Designing a minibinder against a LytTR family regulator

A lone tryptophan sits on a strand of our target, flanked by a glutamate and a leucine, in a site that also offers a pair of phenylalanines and a helix rich in basic residues. The target is a LytTR family transcriptional regulator from Emticicia, possibly just one domain of it, and our binder has 76 residues. Every structure and outcome here is computed, with no binding experiment behind it.

The target sequence: MKTIRISKKDISPQEILYLESQGNYTMVYLNGNRKTLSSRTLQIFEEKLKDYNFFRVNRSHIVNFAAIEWLSTSCKDMCILLKSAEQFSISRRRRKLLSNIKR

The starting binder: SQKELEALKRFYQRELLNAALAAPPVITEKRFWEVIYLNAKLENAKSFKELDKAKKEMEEFKQELKEAKEEYDANQ

This is the structural model for those sequences.
Amino acid sequence: MKTIRISKKDISPQEILYLESQGNYTMVYLNGNRKTLSSRTLQIFEEKLKDYNFFRVNRSHIVNFAAIEWLSTSCKDMCILLKSAEQFSISRRRRKLLSNIKR
Amino acid sequence: SQKELEALKRFYQRELLNAALAAPPVITEKRFWEVIYLNAKLENAKSFKELDKAKKEMEEFKQELKEAKEEYDANQ
Repeated sequence: MKTIRISKKDISPQEILYLESQGNYTMVYLNGNRKTLSSRTLQIFEEKLKDYNFFRVNRSHIVNFAAIEWLSTSCKDMCILLKSAEQFSISRRRRKLLSNIKR
Repeated sequence: SQKELEALKRFYQRELLNAALAAPPVITEKRFWEVIYLNAKLENAKSFKELDKAKKEMEEFKQELKEAKEEYDANQ
């Protein structure tokens, strides 16, 4: 099982539910109501997690795709609901990228 | 009926998420945003005709995911 190093801990990406920007710091939310604070920015975590199913959904959040319960457009912006009940809006900039995707 | 329309939307939205979660271990960013796009089309459908159109797009995407998984498995 591959792990990544966060704040002197080796953490499996599977344990991570989502990440939240707190200024120049990143809070990493883990299963079991655990969390750890990292001095690395969210942008650094985007790169560290690029080979796993994590996606930057707005300027403040990276979400583990496996943690998603539902996707909704009933909120002001499109929202992602996690199985753990947290909700995050999807940024309008990222939604605009969809208008340029050909099927 | 309106209840029937909403029930079908929820069914297709669940099918979409399940298909994406069963895809290869690494979903590309493009495919993630396609999931978001298709989910919005399903949610915003206002008639059975619009819903059927969104469903057909969803089925095409599910086929793309299936082909991607076969390709991934062949390379392991």

At the outset, the binder's first helix lies against that tryptophan, target W70, and reaches target F65. A loop passes target N53, the second helix runs across target F55, V57, L71 and L98, and the third helix meets target R103. Each variant is made from the best design so far and compared with it.

1. E to Q at position 64 yields a binder predicted to grip the target about as firmly as the starting design. The glutamate, in the third helix, forms a salt bridge with target R103, whereas the neutral glutamine finds no lasting partner. That bridge apparently contributes little. We keep the starting design.

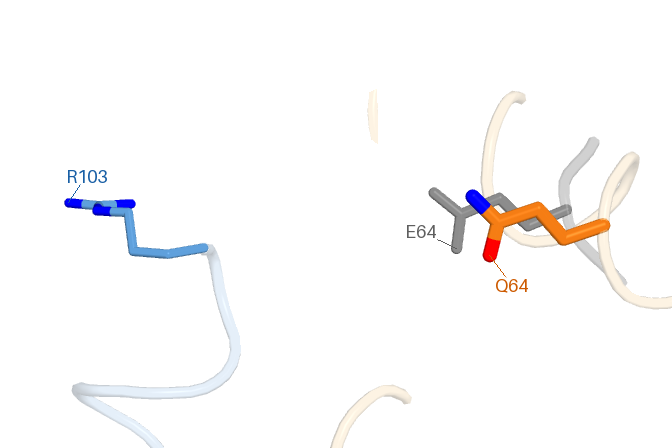
E to Q at position 64, with the old side chain in gray, the new one in orange and target R103 in blue. Dashes in these pictures mark polar contacts in a single prediction; the discussion ignores those that don't recur across predictions.

2. With A to F at position 20 and P to K at position 24, one would expect weaker binding. Beforehand, binder A20 rests against target F65, and the loop proline grazes target N53. The variant cannot be placed reliably on the target, so we have no new contacts to read. A ring may be too bulky at position 20, but this pair cannot tell us which mutation is responsible. Neither is kept.

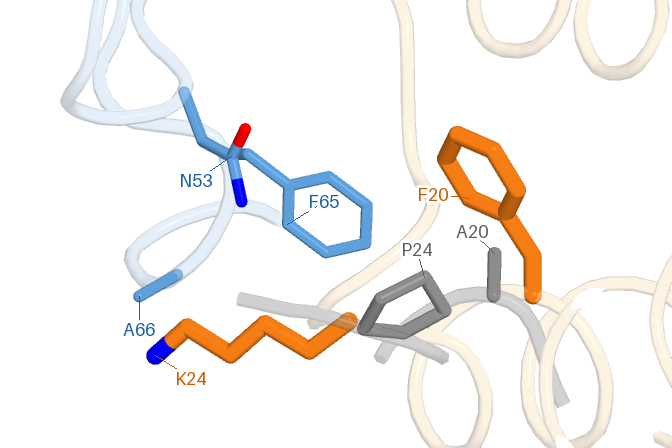
A to F at position 20 and P to K at position 24, with target N53, F65 and A66.

3. Next comes S to D at position 1, which the prediction marks as probably neutral. Neither serine nor aspartate holds on to the target from this tip of the chain, so the added charge has no evident partner. The starting design stays.

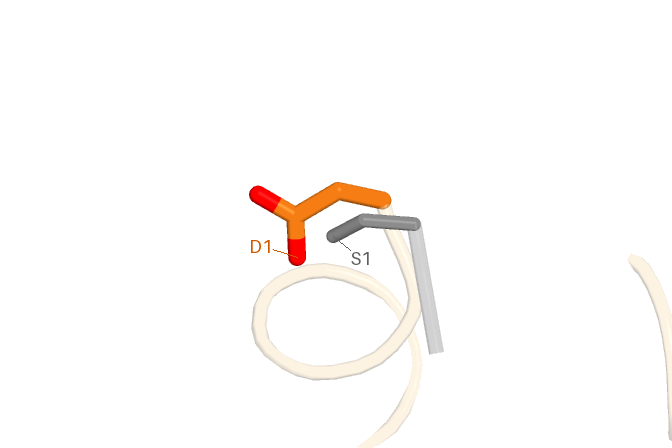
S to D at position 1, with no target residue near enough to draw.

4. By the model's reckoning, L to I at position 21 gives about as good a binder as the starting design. Leucine, in the first helix, touches target F65 and A66, and isoleucine retains only F65. Elsewhere, binder L17 picks up target I68, while binder N44 loses its hydrogen bond to target T73. Gains and losses may roughly cancel, and we keep the leucine.

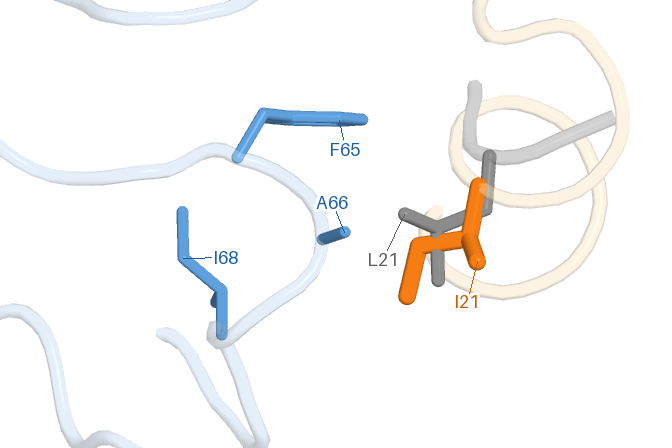
L to I at position 21, beside target F65, A66 and I68.

5. The variant with Q to R at position 13 is predicted to perform far better against the target. Glutamine leans on target W70. Arginine does too, and adds a hydrogen bond to the backbone of target L71, probably because its longer side chain brings a donor within reach of the strand. Among other shifts, the backbone of binder P24 now bonds to target N53. This becomes the best design so far.

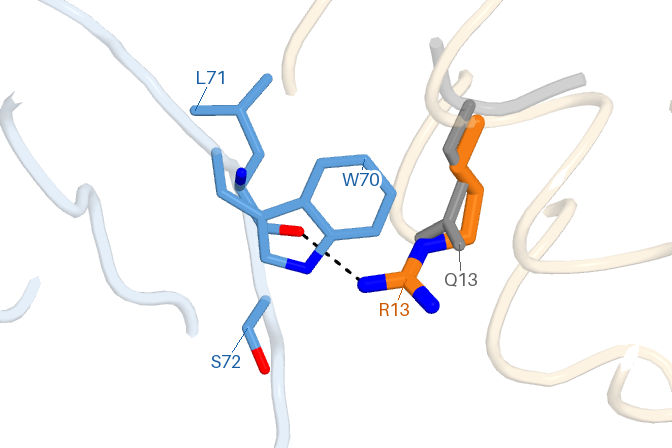
Q to R at position 13, beside target W70, L71 and S72.

6. R to I at position 14 yields a binder with a far weaker predicted grip. This arginine forms a salt bridge with target E69, hydrogen bonds to its backbone and lies against target W70. Isoleucine trades all that for a contact with target L71. A short nonpolar side chain seems a poor substitute for those polar links, so arginine stays.

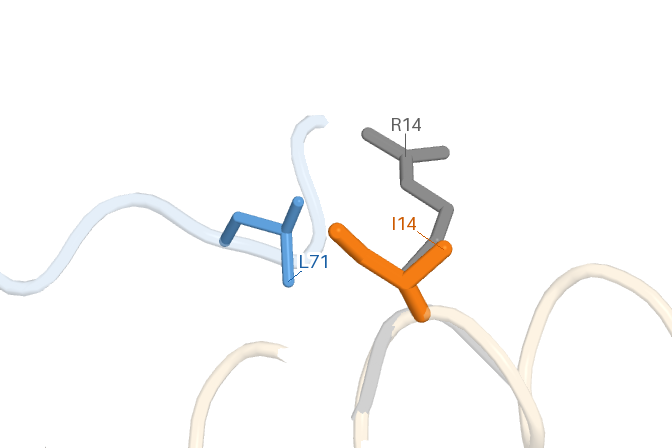
R to I at position 14, near target L71, with the old binder laid onto the new pose.

7. One would expect F to Y at position 32 to weaken binding greatly. The phenylalanine, in the second helix, nestles among target F55, V57 and F65. Tyrosine keeps the aromatic neighbours but loses V57. Its only addition is a hydroxyl, which this hydrophobic patch may have neither the room nor a partner for. We keep phenylalanine.

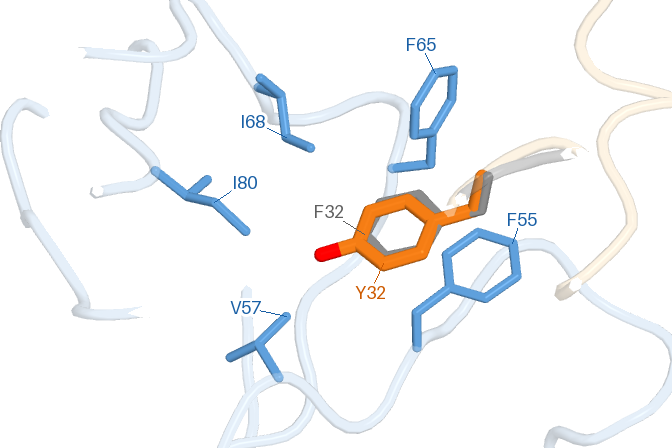
F to Y at position 32, among target F55, V57, F65, I68 and I80.

8. Now take L to F at position 21 with P to V at position 24, probably a neutral change in computed binding. The new ring adds target I68 to the existing F65 contact. Valine preserves the backbone hydrogen bond to target N53 and settles against N53 and F65. Other contacts slip away, including binder L17 with target I68 and binder W33 with target V57, perhaps offsetting the gains. Neither mutation goes forward.

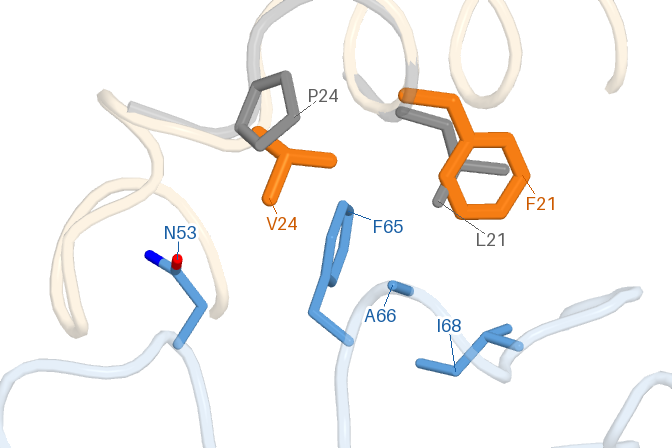
L to F at position 21 and P to V at position 24, with target N53, F65, A66 and I68.

9. P to K at position 24, on its own, makes a stronger binder by the model's reckoning. Lysine keeps the backbone hydrogen bond to target N53 and also lies along target N53 and A66. Its long, flexible side chain may suit this surface better than the proline ring. We carry it forward, and suspicion for the second variant now falls on the phenylalanine at binder position 20.

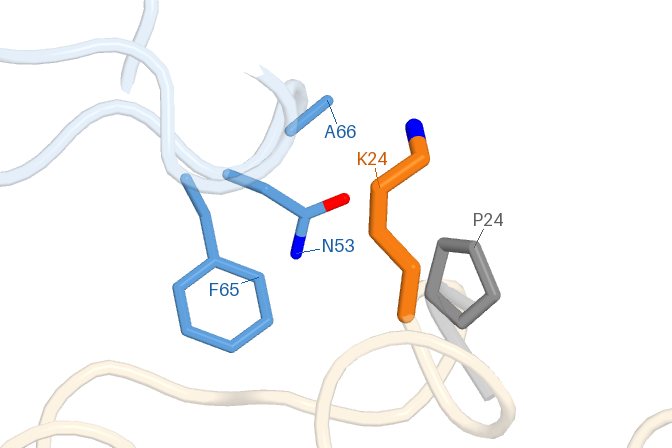
P to K at position 24, beside target N53, F65 and A66.

10. With V to T at position 35, the design is predicted to perform far worse. Both side chains only brush target L71, and the contacts do not explain the drop. Threonine is more polar and might unsettle the binder's own packing, but that is conjecture. Valine stays.

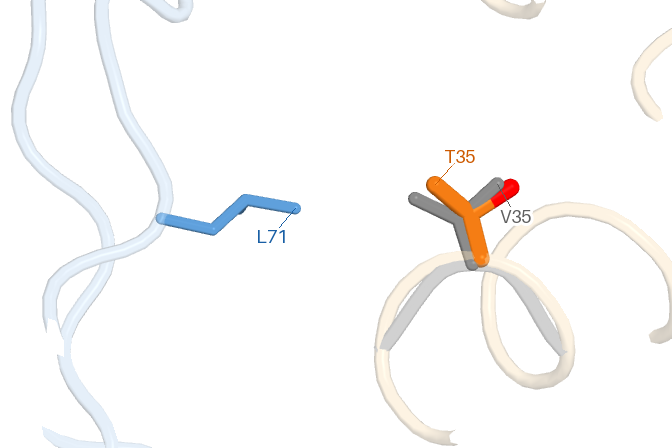
V to T at position 35, near target L71.

11. L to Q at position 21 with E to D at position 43 yields a binder predicted to hold the target more firmly. Like leucine, glutamine touches target F65, but its amide also hydrogen bonds to the backbone of target F65 and I68. The shorter aspartate keeps glutamate's contact with target T73 and adds a hydrogen bond to it. Either mutation could account for the gain, and both join the best design so far.

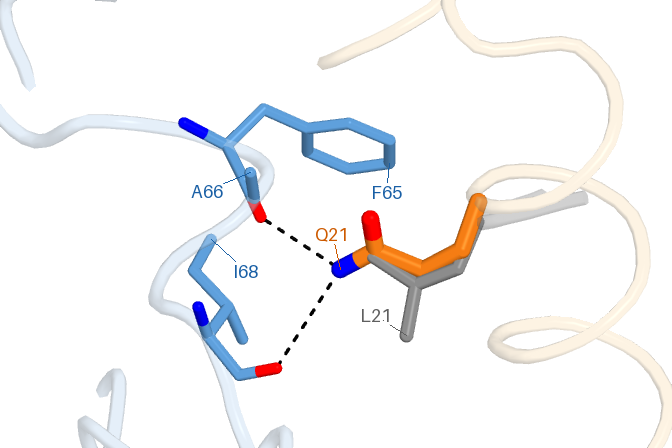
L to Q at position 21, beside target F65, A66 and I68.

12. For W to F at position 33, one would expect looser binding. Tryptophan spans target V57, I90 and R94. Phenylalanine keeps R94 and finds target L98, but lets go of V57 and I90. The larger ring system seems better able to bridge the target's strand and helix, and we retain it.

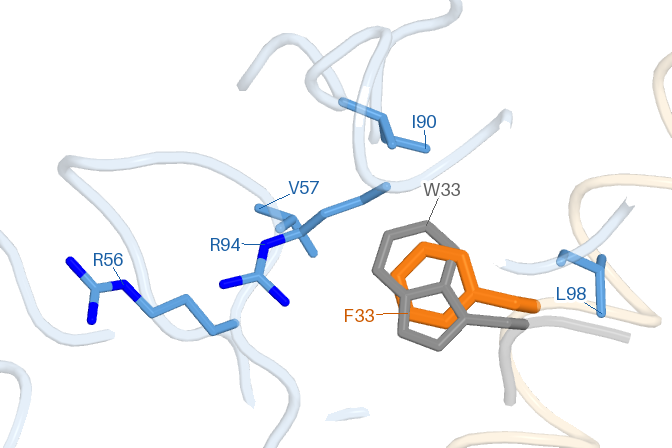
W to F at position 33, among target R56, V57, I90, R94 and L98.

13. R to H at position 13 with Y to M at position 37 is predicted to give a much poorer binder. Histidine still meets target W70 but lacks the hydrogen bond to the backbone of target L71. Where tyrosine rests on target I101, methionine only skims I101 and L98. Binder Q21 also loses its bond to target I68. We cannot divide the cost between the mutations, and both are dropped.

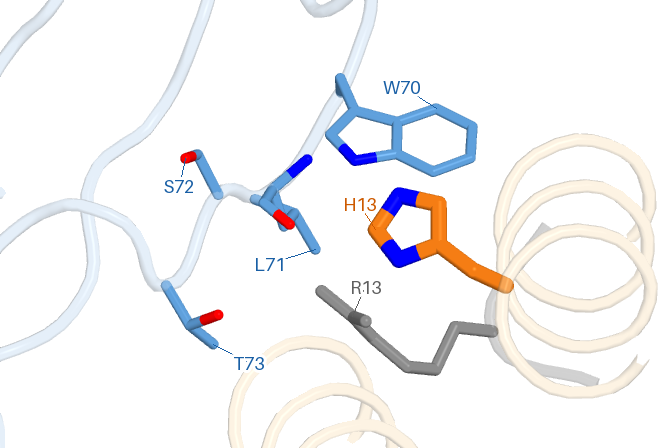
R to H at position 13, beside target W70, L71, S72 and T73.

14. By the model's reckoning, N to I at position 39 makes a far weaker binder. Both residues touch target L71, but only asparagine has a side chain that can hydrogen bond to its backbone. Binder R13 and R14 lose their bonds to the target's backbone as well, which suggests that the asparagine helps align both helices with this strand. It stays.

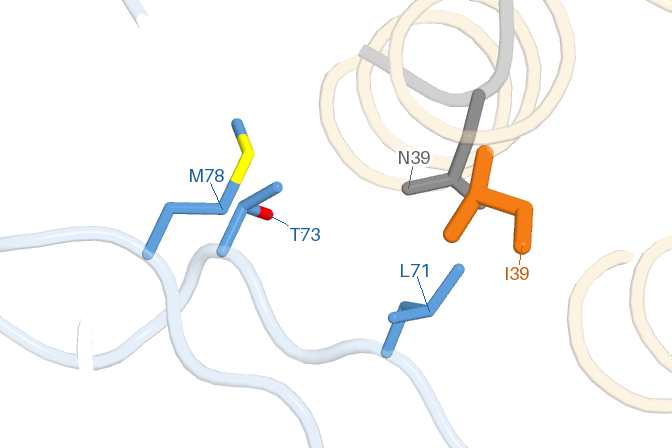
N to I at position 39, beside target L71, T73 and M78.

15. The variant with R to M at position 13 and Q to L at position 21 performs worse in the prediction. Methionine remains against target W70 and leucine against target F65, but the hydrogen bonds from these positions to the backbone of target L71, F65 and I68 disappear. Packing alone seems not to replace them, though the mutations are not separated here. Neither is kept.

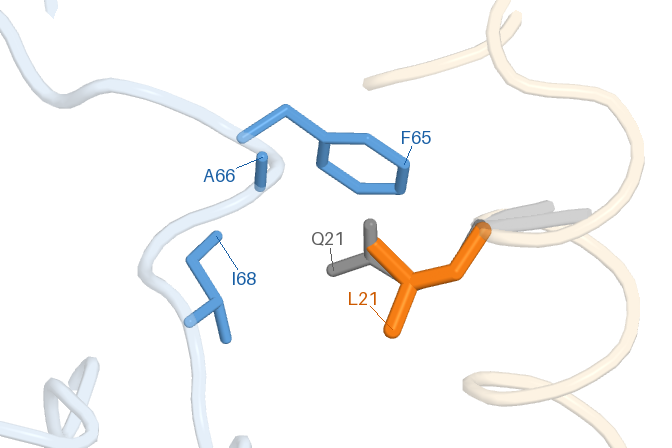
Q to L at position 21, beside target F65, A66 and I68.

16. A to L at position 20 yields a binder expected to grip far less firmly. Alanine fits against target F65, while with leucine no dependable bound arrangement emerges. The variant carrying phenylalanine here has the same trouble, so the likely reading is that there is room for only a small side chain. We keep alanine.

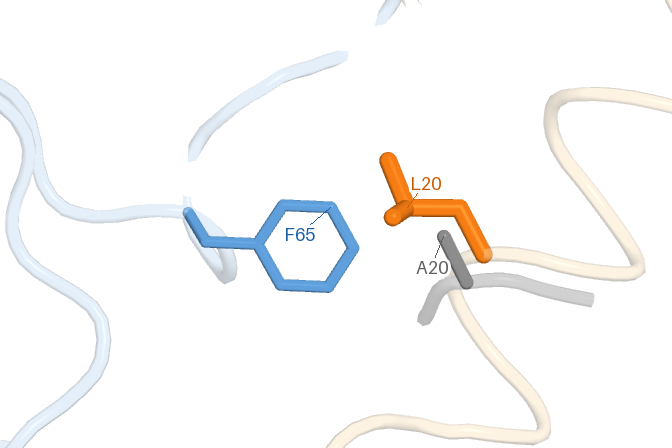
A to L at position 20, facing target F65.

17. One would expect R to E at position 14 to bind the target much more weakly. Glutamate still touches target W70, but the salt bridge and backbone hydrogen bond with target E69 are gone. Like charges may repel, yet uncharged isoleucine also fares badly here, so the common cause is probably the loss of arginine's links to E69. Arginine stays.

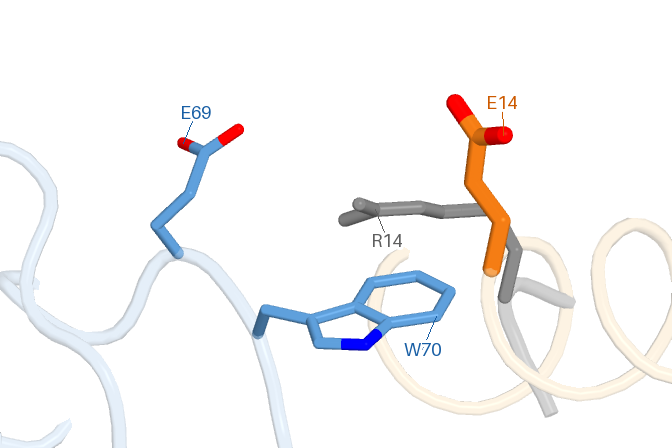
R to E at position 14, beside target E69 and W70.

18. For Q to N at position 21 with K to I at position 41, the computed verdict is probably a far worse binder. In the best design so far, the glutamine bonds to the backbone of target F65 and I68, and the lysine lies against target I101. The variant's placement is too uncertain to give contacts. Asparagine may be too short to reach, but the isoleucine could equally be responsible. Both are set aside.

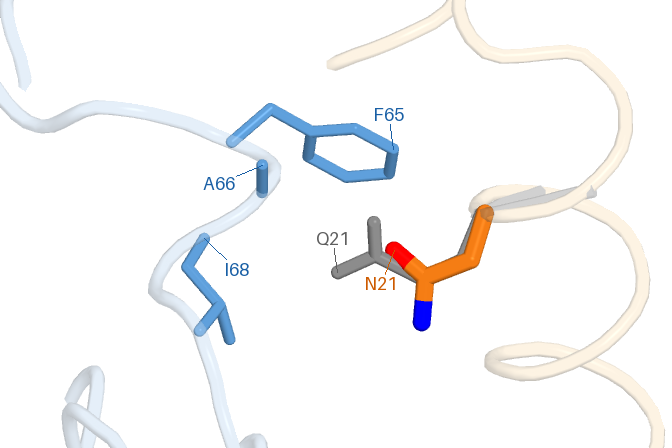
Q to N at position 21, near target F65, A66 and I68, with the variant laid onto the earlier design's pose.

The best design overall is therefore variant 11, which carries Q to R at position 13, L to Q at position 21, P to K at position 24 and E to D at position 43. It is predicted to bind far better than the starting design, and its interface is modelled with confidence.

Its sequence: SQKELEALKRFYRRELLNAAQAAKPVITEKRFWEVIYLNAKLDNAKSFKELDKAKKEMEEFKQELKEAKEEYDANQ

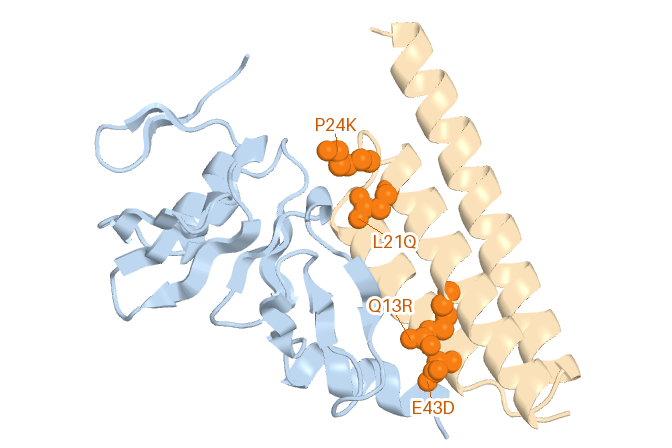
The final complex, with the target in pale blue, the binder in pale orange and the side chains that differ from the start as orange spheres.

So what does this target want? Along its strand from E69 to L71, the predictions favor side chains that hydrogen bond to the backbone. Binder R13 and N39 serve target L71, binder R14 also answers the charge of target E69, and both arginines lie against target W70. On the hydrophobic surface, they favor phenylalanine at binder position 32, tryptophan at 33 and a small alanine at 20, facing target F65. Lysine suits binder position 24 beside target N53, while glutamine at 21 and aspartate at 43 are favored as a pair.

The predictions argue against bulk at binder position 20, a hydroxyl at 32 or 35, and a smaller ring at 33. Above all, they argue against trading the hydrogen bonding side chains at binder positions 13, 14 and 39 for ones that merely touch the target.